Target, a protein adenylyltransferase (possibly one domain of it): MATEDISTRLAQLKPKLEQEYPISELGIFGSYARGEQQPDSDLDILVAFDKPVTLFDLVRLENELTEELGIEVDLVTKDSLKPRVESRVRDDLVML
Starting binder, an antibody Fv with heavy chain H and light chain L: VH: EVQLVESGGGLVQPGGSLRLSCAASGFTLSGYFMHWVRQAPGKGLEWVAYIHVDYSSSSYADSVKGRFTISADTSKNTAYLQMNSLRAEDTAVYYCARGDGKVNMRIGYWGQGTLVTVSS VL: DIQMTQSPSSLSASVGDRVTITCRASQSILRGLAWYQQKPGKAPKLLIYSASRLQSGVPSRFSGSRSGTDFTLTISSLQPEDFATYYCQQYYSLRLTFGQGTKVEIK

Here is the predicted structure of the unmutated complex.
Amino acid sequence: MATEDISTRLAQLKPKLEQEYPISELGIFGSYARGEQQPDSDLDILVAFDKPVTLFDLVRLENELTEELGIEVDLVTKDSLKPRVESRVRDDLVML
Amino acid sequence: EVQLVESGGGLVQPGGSLRLSCAASGFTLSGYFMHWVRQAPGKGLEWVAYIHVDYSSSSYADSVKGRFTISADTSKNTAYLQMNSLRAEDTAVYYCARGDGKVNMRIGYWGQGTLVTVSS
Amino acid sequence: DIQMTQSPSSLSASVGDRVTITCRASQSILRGLAWYQQKPGKAPKLLIYSASRLQSGVPSRFSGSRSGTDFTLTISSLQPEDFATYYCQQYYSLRLTFGQGTKVEIK
């Protein structure tokens, strides 16, 4: 699977995800965003919501993304980031 | 370095109570699943409970629901397991554990365990 | 709750053998499956996550695979330090469950 196609694949999934989850932001960060990923790298995904979601929703969303993309996804919510980490995530971030 | 240090195990009579502590270092409790997992002598692993402070979320295995309470004190970076109405079948090594990521429940880090013995 | 049926419960093997351990979930868990190694008197250690992803620092002789709800841990060439008990664990749901364990003993 071509690695540049990951953001295309995620963008294609976004409408389906928005039917199930109140997603307001969806982006890629980390090694995939920098083009530095290895074959065994996890895909870092940032998500934000415009309505509250449960922990069950987040666990399920991560599992679904991993299944659909065929790559281990590390899902991170925007509001879970500490200020120093948020700055580094934003430097890398590729919004969809 | 992530470290988890359990304490508070010991010998207790049936019907008694114990409180286990899990002192965490190298990370803050906020942002992670914290688990208790137990193992009876010569037996397999049994998940007991989790807490995730960010979501005010906790859950229990059916075998302990109503008797055990998981909690956390973020100012002390410590998770707890209050065990009430103890029974012989609660005899086990109790492990504190941390989730490997923020929203997945796989366990990446384990403490050394603390032995709880429930015996008359 | 999601039941994890692990087999065999024990096996005997020699150094250099190929060892396979299986775990079946009672329902779909997607790739939400981990494998742990536990040696006597020690805490478990994560080997495999997401069904097939090798944890950092784990030797490459360990591998995991998935076919539907059937999961396999393989040790391609058993080493003396691999004699241990192995557990699968689903983390698909908020209520974790472990397989019963497989004890790997020296023949």

Residues are numbered sequentially along each chain, so antibody numbers may differ from the usual schemes. H: and L: mark binder residues; unprefixed residues belong to the target.

The site centers on a target helix with a greasy stretch (L55, F56, L58) that runs into a polar, acidic one (E62, N63, E64, E67). Nearby lie the strand residue L75 and the acidic loop residues D40, D42 and E72. In the starting model the heavy chain covers much of the greasy part with H:F33, H:Y50, H:H52, H:Y55 and H:V103, while H:R106 pairs with E72. The light chain sits mainly over the acidic part, with L:L94 reaching F56.

The structures are predicted, and every binding outcome is judged from how those predicted interfaces score; nothing here was measured. Each round changes the reference, meaning the best design so far.

**Round 1: H:F33P**

Problem: H:F33 sits in CDR-H1. What happens when proline replaces this large aromatic residue?

Solution: The substitution is predicted to improve binding, and it becomes part of the reference. H:F33 packs against L55, whereas H:P33 makes no steady contact with the target. Its neighbors gain instead: H:Y55 hydrogen-bonds to T77, H:S57 packs against L55 and H:V103 reaches V59. A likely reading is that the smaller residue leaves room for these contacts.

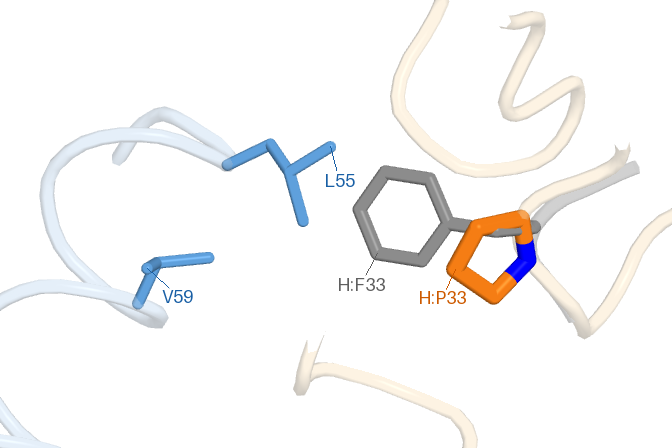
H:F33P near target residues L55 and V59, with the old side chain in gray, the new one in orange and the target's residues in blue. These views use one predicted model apiece and draw its polar contacts as dashes; the text goes by what most predictions agree on, which may be fewer bonds.

**Round 2: H:V103S**

Problem: H:V103 is in CDR-H3. Can a small polar serine do the work of valine here?

Solution: Predicted affinity falls, so the reference keeps valine. H:V103 packs on L58, V59 and E62. H:S103 trades that for hydrogen bonds to E62, D74 and the backbone of L75. Other polar contacts appear too, including a salt bridge from H:D54 to K82, but L:R53 loses its contacts with D40 and D42. The new polar bonds probably don't repay the lost greasy packing.

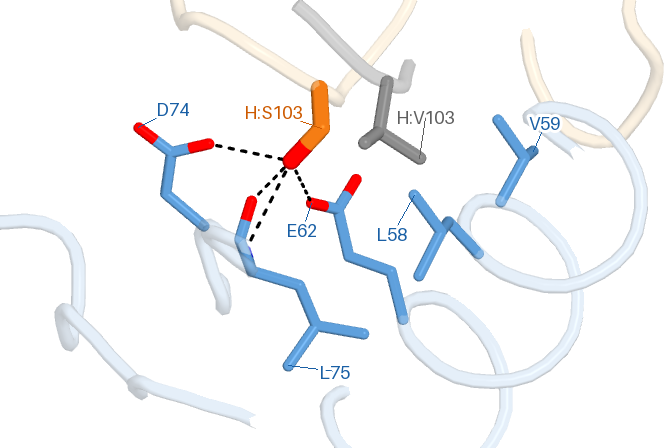
H:V103S with target residues L58, V59, E62, D74 and L75.

**Round 3: H:T28I**

Problem: H:T28 lies in CDR-H1, at the edge of the interface. Does a greasier isoleucine change anything?

Solution: The substitution is predicted to be neutral, and the reference stays as it is. Threonine makes only marginal contact with K82, and isoleucine does the same. With so little contact on either side, a small effect is unsurprising.

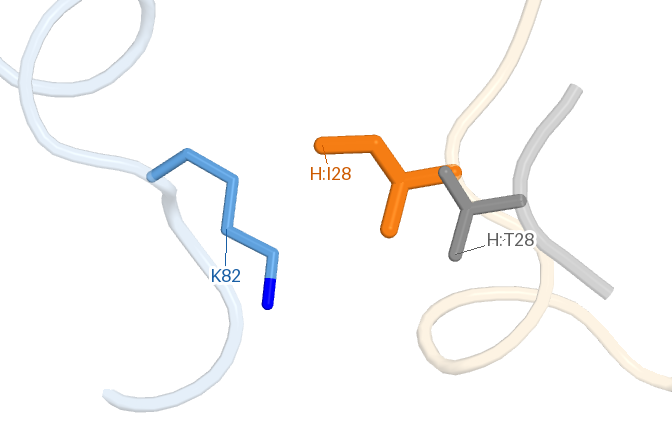
H:T28I beside target residue K82.

**Round 4: L:R53W/L:Y92F**

Problem: Two light-chain residues change together, L:R53 in CDR-L2 to tryptophan and L:Y92 in CDR-L3 to phenylalanine. Is a charged anchor worth exchanging for a broad aromatic one?

Solution: This pair is predicted to stabilize the complex, and both substitutions join the reference. L:R53 pairs with D42, hydrogen-bonds to the backbone of D40 and S41, and packs on D40. L:W53 gives all that up and packs on T66, G70, I71 and E72. L:F92 keeps both the packing on N63 and the backbone hydrogen bond to it. The broad tryptophan surface may be what helps, but the two changes are never separated.

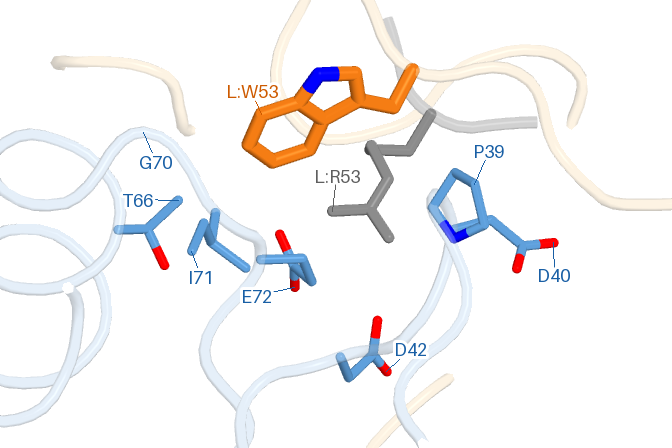
L:R53W with target residues P39, D40, D42, T66, G70, I71 and E72.

**Round 5: H:R106S**

Problem: H:R106 is the positively charged residue of CDR-H3 that faces E72. Can serine stand in for it?

Solution: The substitution is predicted to be strongly deleterious, and the reference keeps arginine. The salt bridge to E72 disappears, and H:S106 finds no steady partner. Nearby, H:N104 loses its backbone hydrogen bond to E62 and L:W53 its packing on T66. Losing a positive charge opposite an acidic residue is the likely cause.

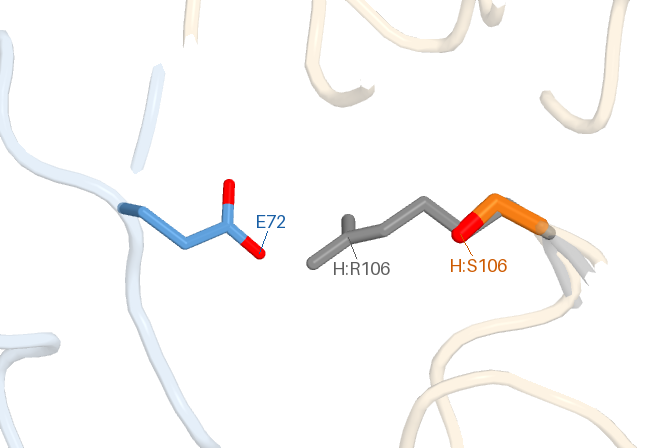
H:R106S with target residue E72.

**Round 6: H:Y55D/H:M105F**

Problem: H:Y55 in CDR-H2 becomes aspartate while H:M105 in CDR-H3 becomes phenylalanine. How does the interface take a new negative charge and a new ring?

Solution: Predicted affinity falls sharply, and neither substitution is kept. In the reference, H:Y55 packs on L55, L58 and T77 and hydrogen-bonds to T77; H:M105 only grazes V59. The altered design gives no trustworthy bound arrangement, so its new contacts can't be read. A charged aspartate facing two leucines is a plausible culprit, though the pair hides each share.

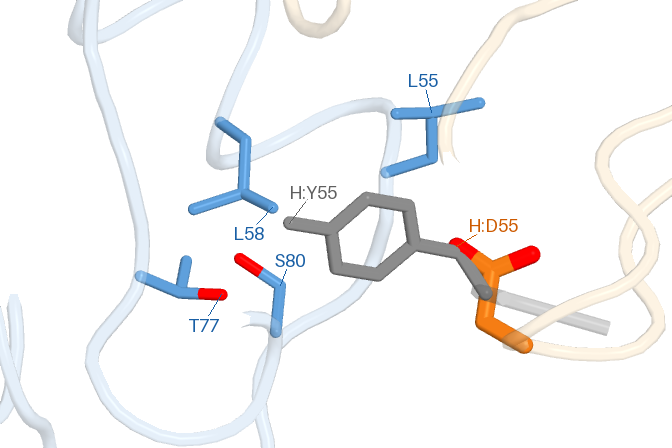
H:Y55D laid onto the earlier design's pose, with target residues L55, L58, T77 and S80.

**Round 7: L:L94Y**

Problem: L:L94 in CDR-L3 meets the greasy part of the helix. Would a larger aromatic residue cover it better?

Solution: Tyrosine is predicted to impair binding, so leucine remains. L:L94 packs on L55, F56 and V59, while L:Y94 holds only F56. H:M105 picks up V59, which evidently isn't enough. The bulkier, more polar side chain seems to suit this greasy spot less well.

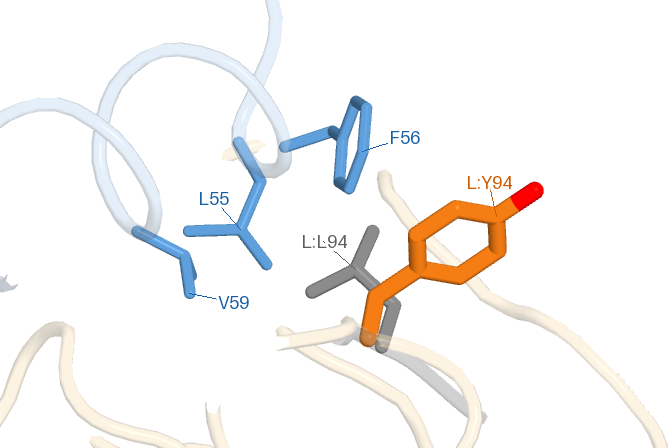
L:L94Y with target residues L55, F56 and V59.

**Round 8: L:L30G**

Problem: L:L30 in CDR-L1 is a greasy residue over a polar stretch of helix. Does its side chain matter?

Solution: Removing it is predicted to be very harmful, and the reference is unchanged. L:L30 packs on N63, E64 and E67; L:G30 has no steady contact with any of them. The loss of side-chain packing is the simplest explanation.

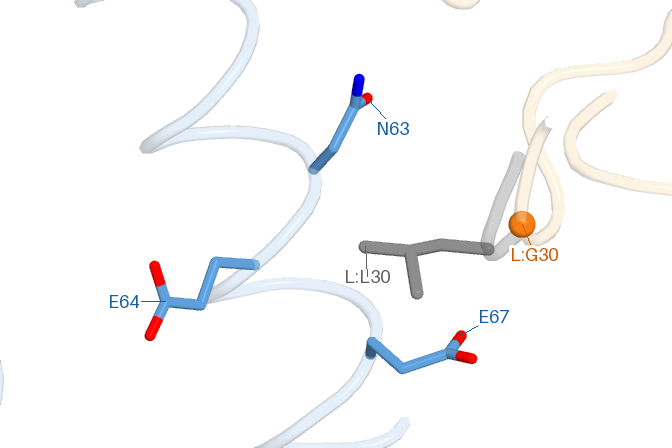
L:L30G with target residues N63, E64 and E67.

**Round 9: H:H52W/H:N104H**

Problem: H:H52 in CDR-H2 becomes tryptophan and H:N104 in CDR-H3 becomes histidine. Do two larger rings strengthen the heavy chain's grip?

Solution: The pair is predicted to destabilize the complex badly, and it is dropped. Yet H:W52 still packs on L55, and H:H104 replaces a backbone hydrogen bond to E62 with side-chain bonds to E62, E72 and D74, plus packing on E62. The one listed loss is the hydrogen bond from H:Y55 to T77. These contacts don't account for so large a drop.

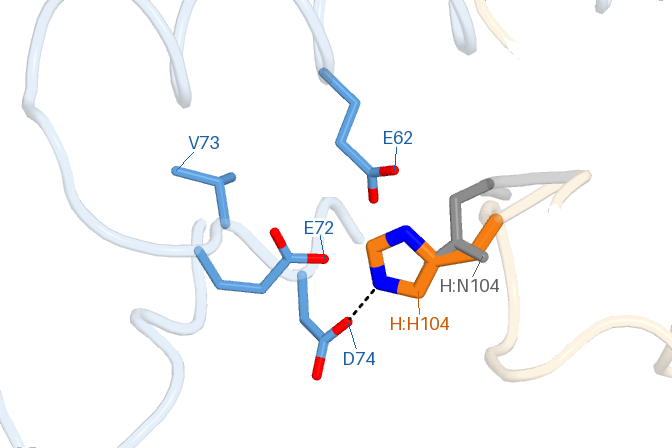
H:N104H with target residues E62, E72, V73 and D74.

**Round 10: L:L30N/L:Y49K**

Problem: L:L30 becomes asparagine, and the framework residue L:Y49 becomes lysine. Can polarity and a positive charge serve this acidic surface?

Solution: Together they are predicted to be harmful, so the reference stands. L:K49 keeps its packing on E72 and gains a salt bridge with D42. L:N30, however, only brushes E67, and L:W53 loses T66 and G70. The missing leucine packing may outweigh the added charge pair, but the two effects can't be separated.

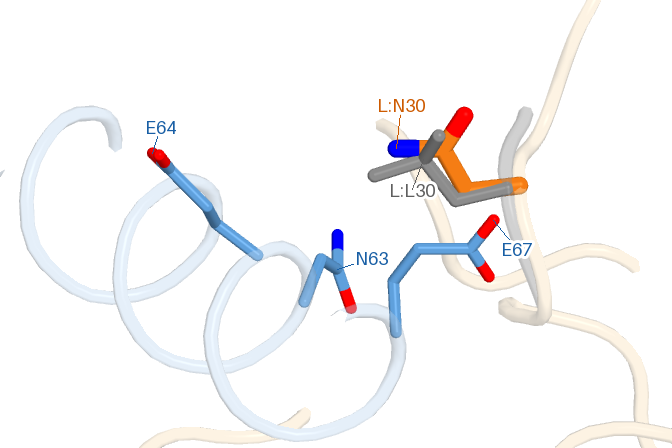
L:L30N with target residues N63, E64 and E67.

**Round 11: H:Y50F/H:V103G**

Problem: H:Y50 in CDR-H2 loses its hydroxyl, and H:V103 in CDR-H3 loses its whole side chain. How much does the heavy chain's center tolerate?

Solution: Predicted affinity drops steeply, and both original residues stay. In the reference H:Y50 packs on L55, and H:V103 covers L58, V59 and E62. No dependable placement of the altered binder emerges, so the contacts can't be compared. The absent valine side chain is the likelier cause, though that isn't isolated.

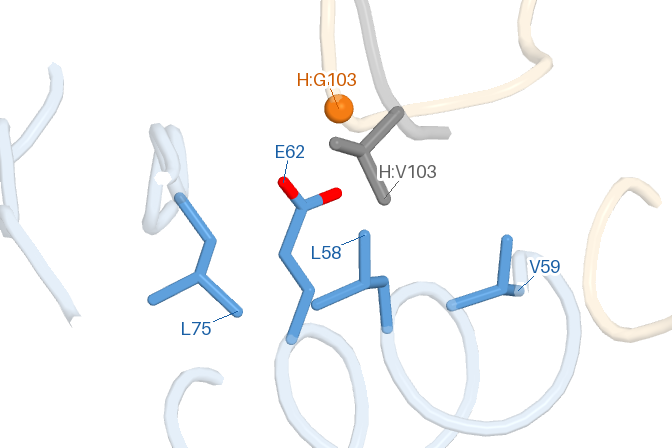
H:V103G with target residues L58, V59, E62 and L75.

**Round 12: L:L30R**

Problem: Position L:30 lies over E64 and E67. Does arginine, with its opposite charge, do better than leucine?

Solution: It is predicted to be highly deleterious, and leucine is retained. Leucine's packing on N63, E64 and E67 has no readable replacement, because the model doesn't settle on a reliable pose. Opposite charge alone apparently doesn't make up for leucine here.

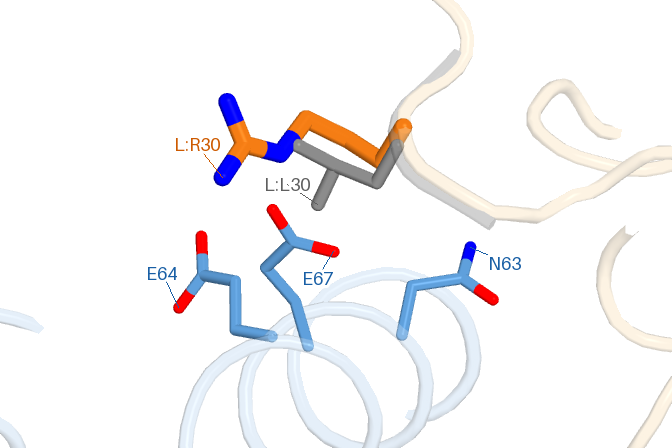
L:L30R laid onto the earlier design's pose, with target residues N63, E64 and E67.

**Round 13: H:S57N/L:L30Y**

Problem: H:S57 in CDR-H2 becomes asparagine as L:L30 becomes tyrosine. Can an aromatic ring hold the L:30 position?

Solution: The combination is predicted to impair binding severely and isn't carried forward. H:N57 still packs on L55, and H:M105 now does too. L:Y30 keeps N63 and E64 but loses E67. That loss may contribute, but the contacts explain the size of the fall only in part.

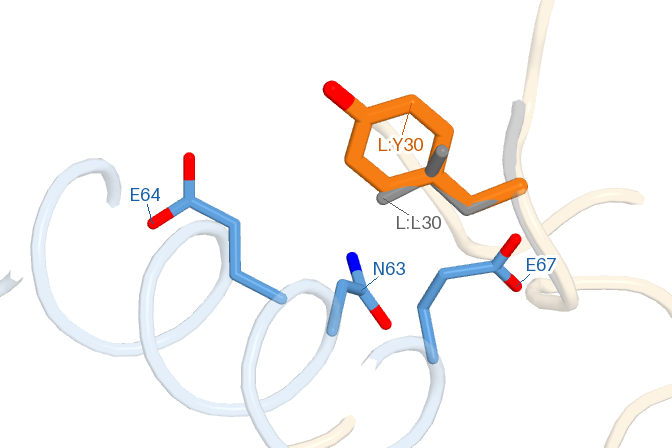
L:L30Y with target residues N63, E64 and E67.

**Round 14: H:Y55S**

Problem: What does the tyrosine at H:55 contribute beyond its hydroxyl, which serine also has?

Solution: Serine is predicted to be harmful, so the reference keeps tyrosine. H:Y55 packs on L55, L58 and T77 and hydrogen-bonds to T77; H:S55 scarcely meets L55. H:T28 gains a hydrogen bond to K82, while L:W53 loses T66, G70 and I71. The missing aromatic surface is the probable reason.

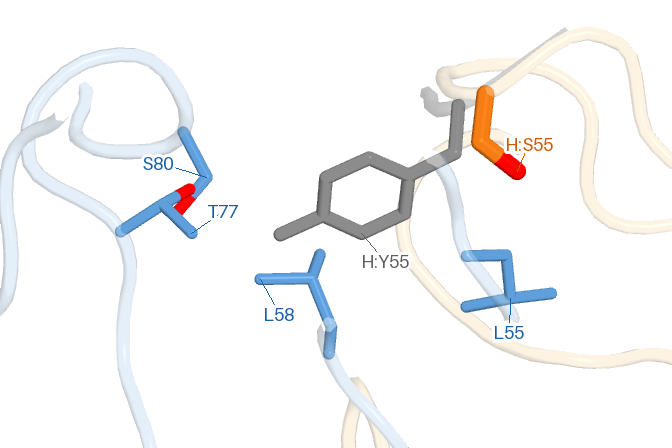
H:Y55S with target residues L55, L58, T77 and S80.

**Round 15: H:S57N/H:M105V**

Problem: H:S57 becomes asparagine and H:M105 becomes the shorter valine. Are these modest changes tolerated?

Solution: They are predicted to be very damaging together, and neither is adopted. H:N57 retains L55, and H:V105 loses only a faint touch on V59. The larger change is remote: L:W53 no longer packs on T66, G70 or I71. Why these substitutions should disturb it isn't clear from the contacts.

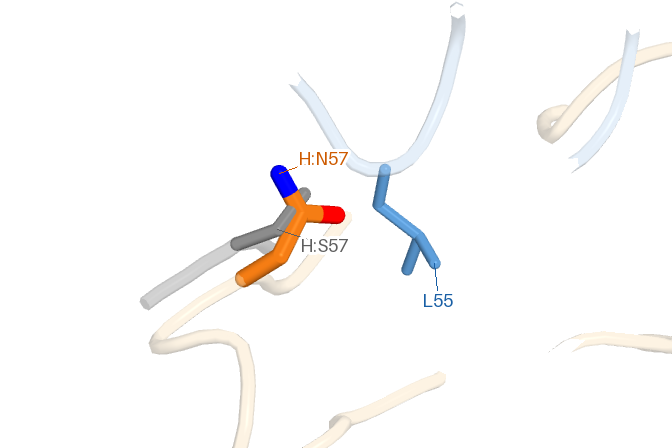
H:S57N with target residue L55.

**Round 16: L:R31T**

Problem: L:R31 in CDR-L1 lies against the acidic end of the helix. Will a short, uncharged threonine do?

Solution: Predicted affinity falls, and arginine stays in the reference. L:R31 packs on E67, whereas L:T31 makes only faint contact with T66 and E67. L:W53 also shifts, gaining D40 but losing T66 and G70. Threonine is probably too short, and lacks the charge, to replace arginine beside E67.

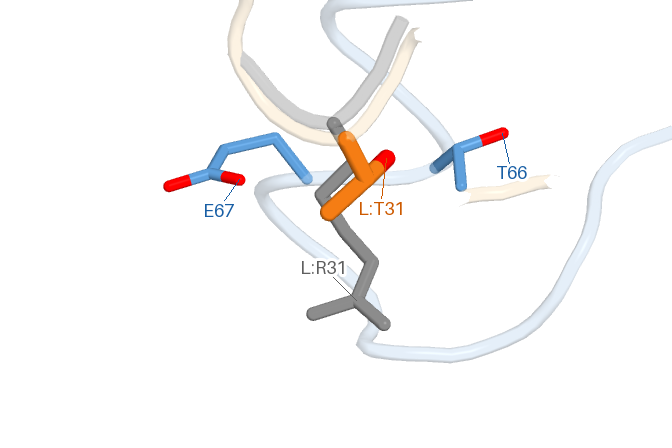
L:R31T with target residues T66 and E67.

**Round 17: H:N104T**

Problem: H:N104 in CDR-H3 uses its backbone to bond to E62. Does the side chain matter?

Solution: Threonine is predicted to be harmless, with no clear gain, so the reference doesn't change. H:T104 bonds to E62 through its side chain instead. H:V103 gives up V59 and E62 for L55, H:M105 gains V59, and H:Y55 loses its bond to T77. These gains and losses seem roughly to balance.

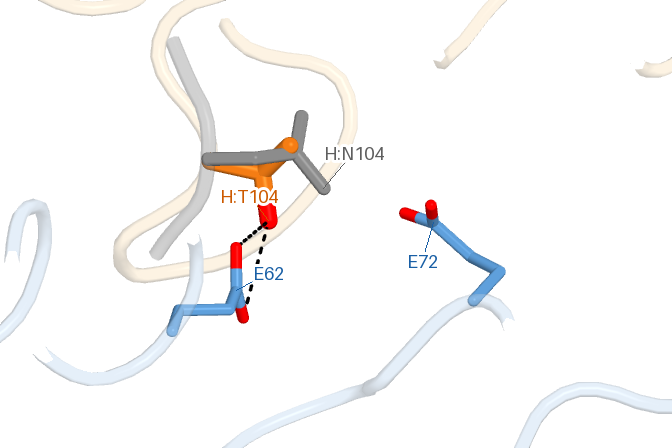
H:N104T with target residues E62 and E72.

**Round 18: L:L30H/L:S50N**

Problem: L:L30 becomes histidine, and L:S50 in CDR-L2 becomes asparagine. Can two polar residues hold this side of the site?

Solution: The pair is predicted to destabilize the complex, and the reference is kept. L:H30 only skims E67, and L:N50 exchanges a hydrogen bond to E72 for a slight touch on T66. L:R66 also loses its salt bridge with E67, and L:F92 its contacts with N63. Weaker packing at L:30 probably plays a part, but the shares can't be divided.

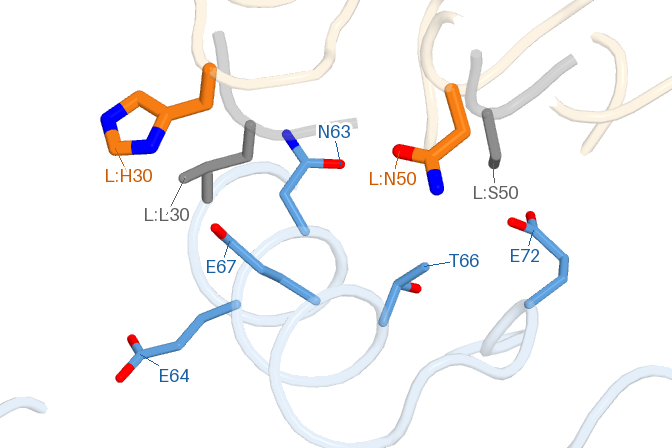
L:L30H and L:S50N with target residues N63, E64, T66, E67 and E72.

**What this target wants**

The best design carries H:F33P, L:R53W and L:Y92F, and its predicted binding is far better than the starting binder's.

Final binder: VH: EVQLVESGGGLVQPGGSLRLSCAASGFTLSGYPMHWVRQAPGKGLEWVAYIHVDYSSSSYADSVKGRFTISADTSKNTAYLQMNSLRAEDTAVYYCARGDGKVNMRIGYWGQGTLVTVSS VL: DIQMTQSPSSLSASVGDRVTITCRASQSILRGLAWYQQKPGKAPKLLIYSASWLQSGVPSRFSGSRSGTDFTLTISSLQPEDFATYYCQQYFSLRLTFGQGTKVEIK

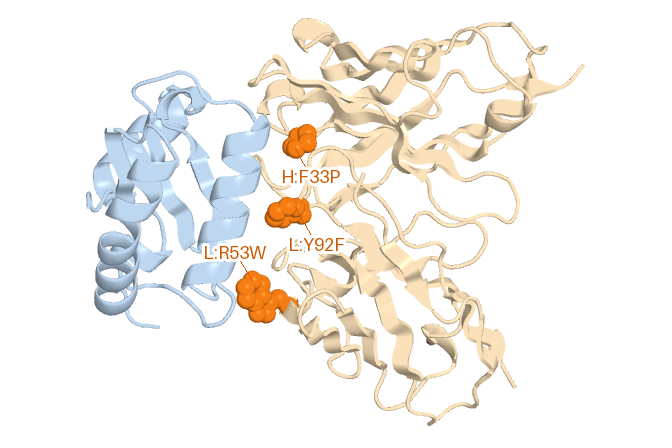
The whole final complex, with the target in pale blue, the binder in pale orange and the side chains that differ from the start as orange spheres.

Over L55, L58 and V59, the predictions favor greasy or aromatic cover: valine at H:103, tyrosine at H:55 and leucine at L:94. Serine at H:103 or H:55 and tyrosine at L:94 each lower predicted affinity on their own. Proline at H:33 helps even though it touches nothing, so filling every position with bulk isn't the aim.

Around the acidic residues, arginine at H:106 facing E72 matters greatly, and arginine at L:31 beside E67 also helps. Charge isn't a general answer, though. At L:30, leucine outdoes every alternative tried; glycine and arginine fail badly alone, while asparagine, tyrosine and histidine were tested only alongside other changes. Tryptophan at L:53 is favored over arginine, but only as tested together with phenylalanine at L:92.

H:28 and H:104 tolerate the single changes tried, isoleucine and threonine. Asparagine at H:57 appears in two poor combinations and is best treated with caution, since it was never tested alone. In short, the predictions favor keeping the greasy cover and the two arginines, and avoiding small or polar replacements beneath them.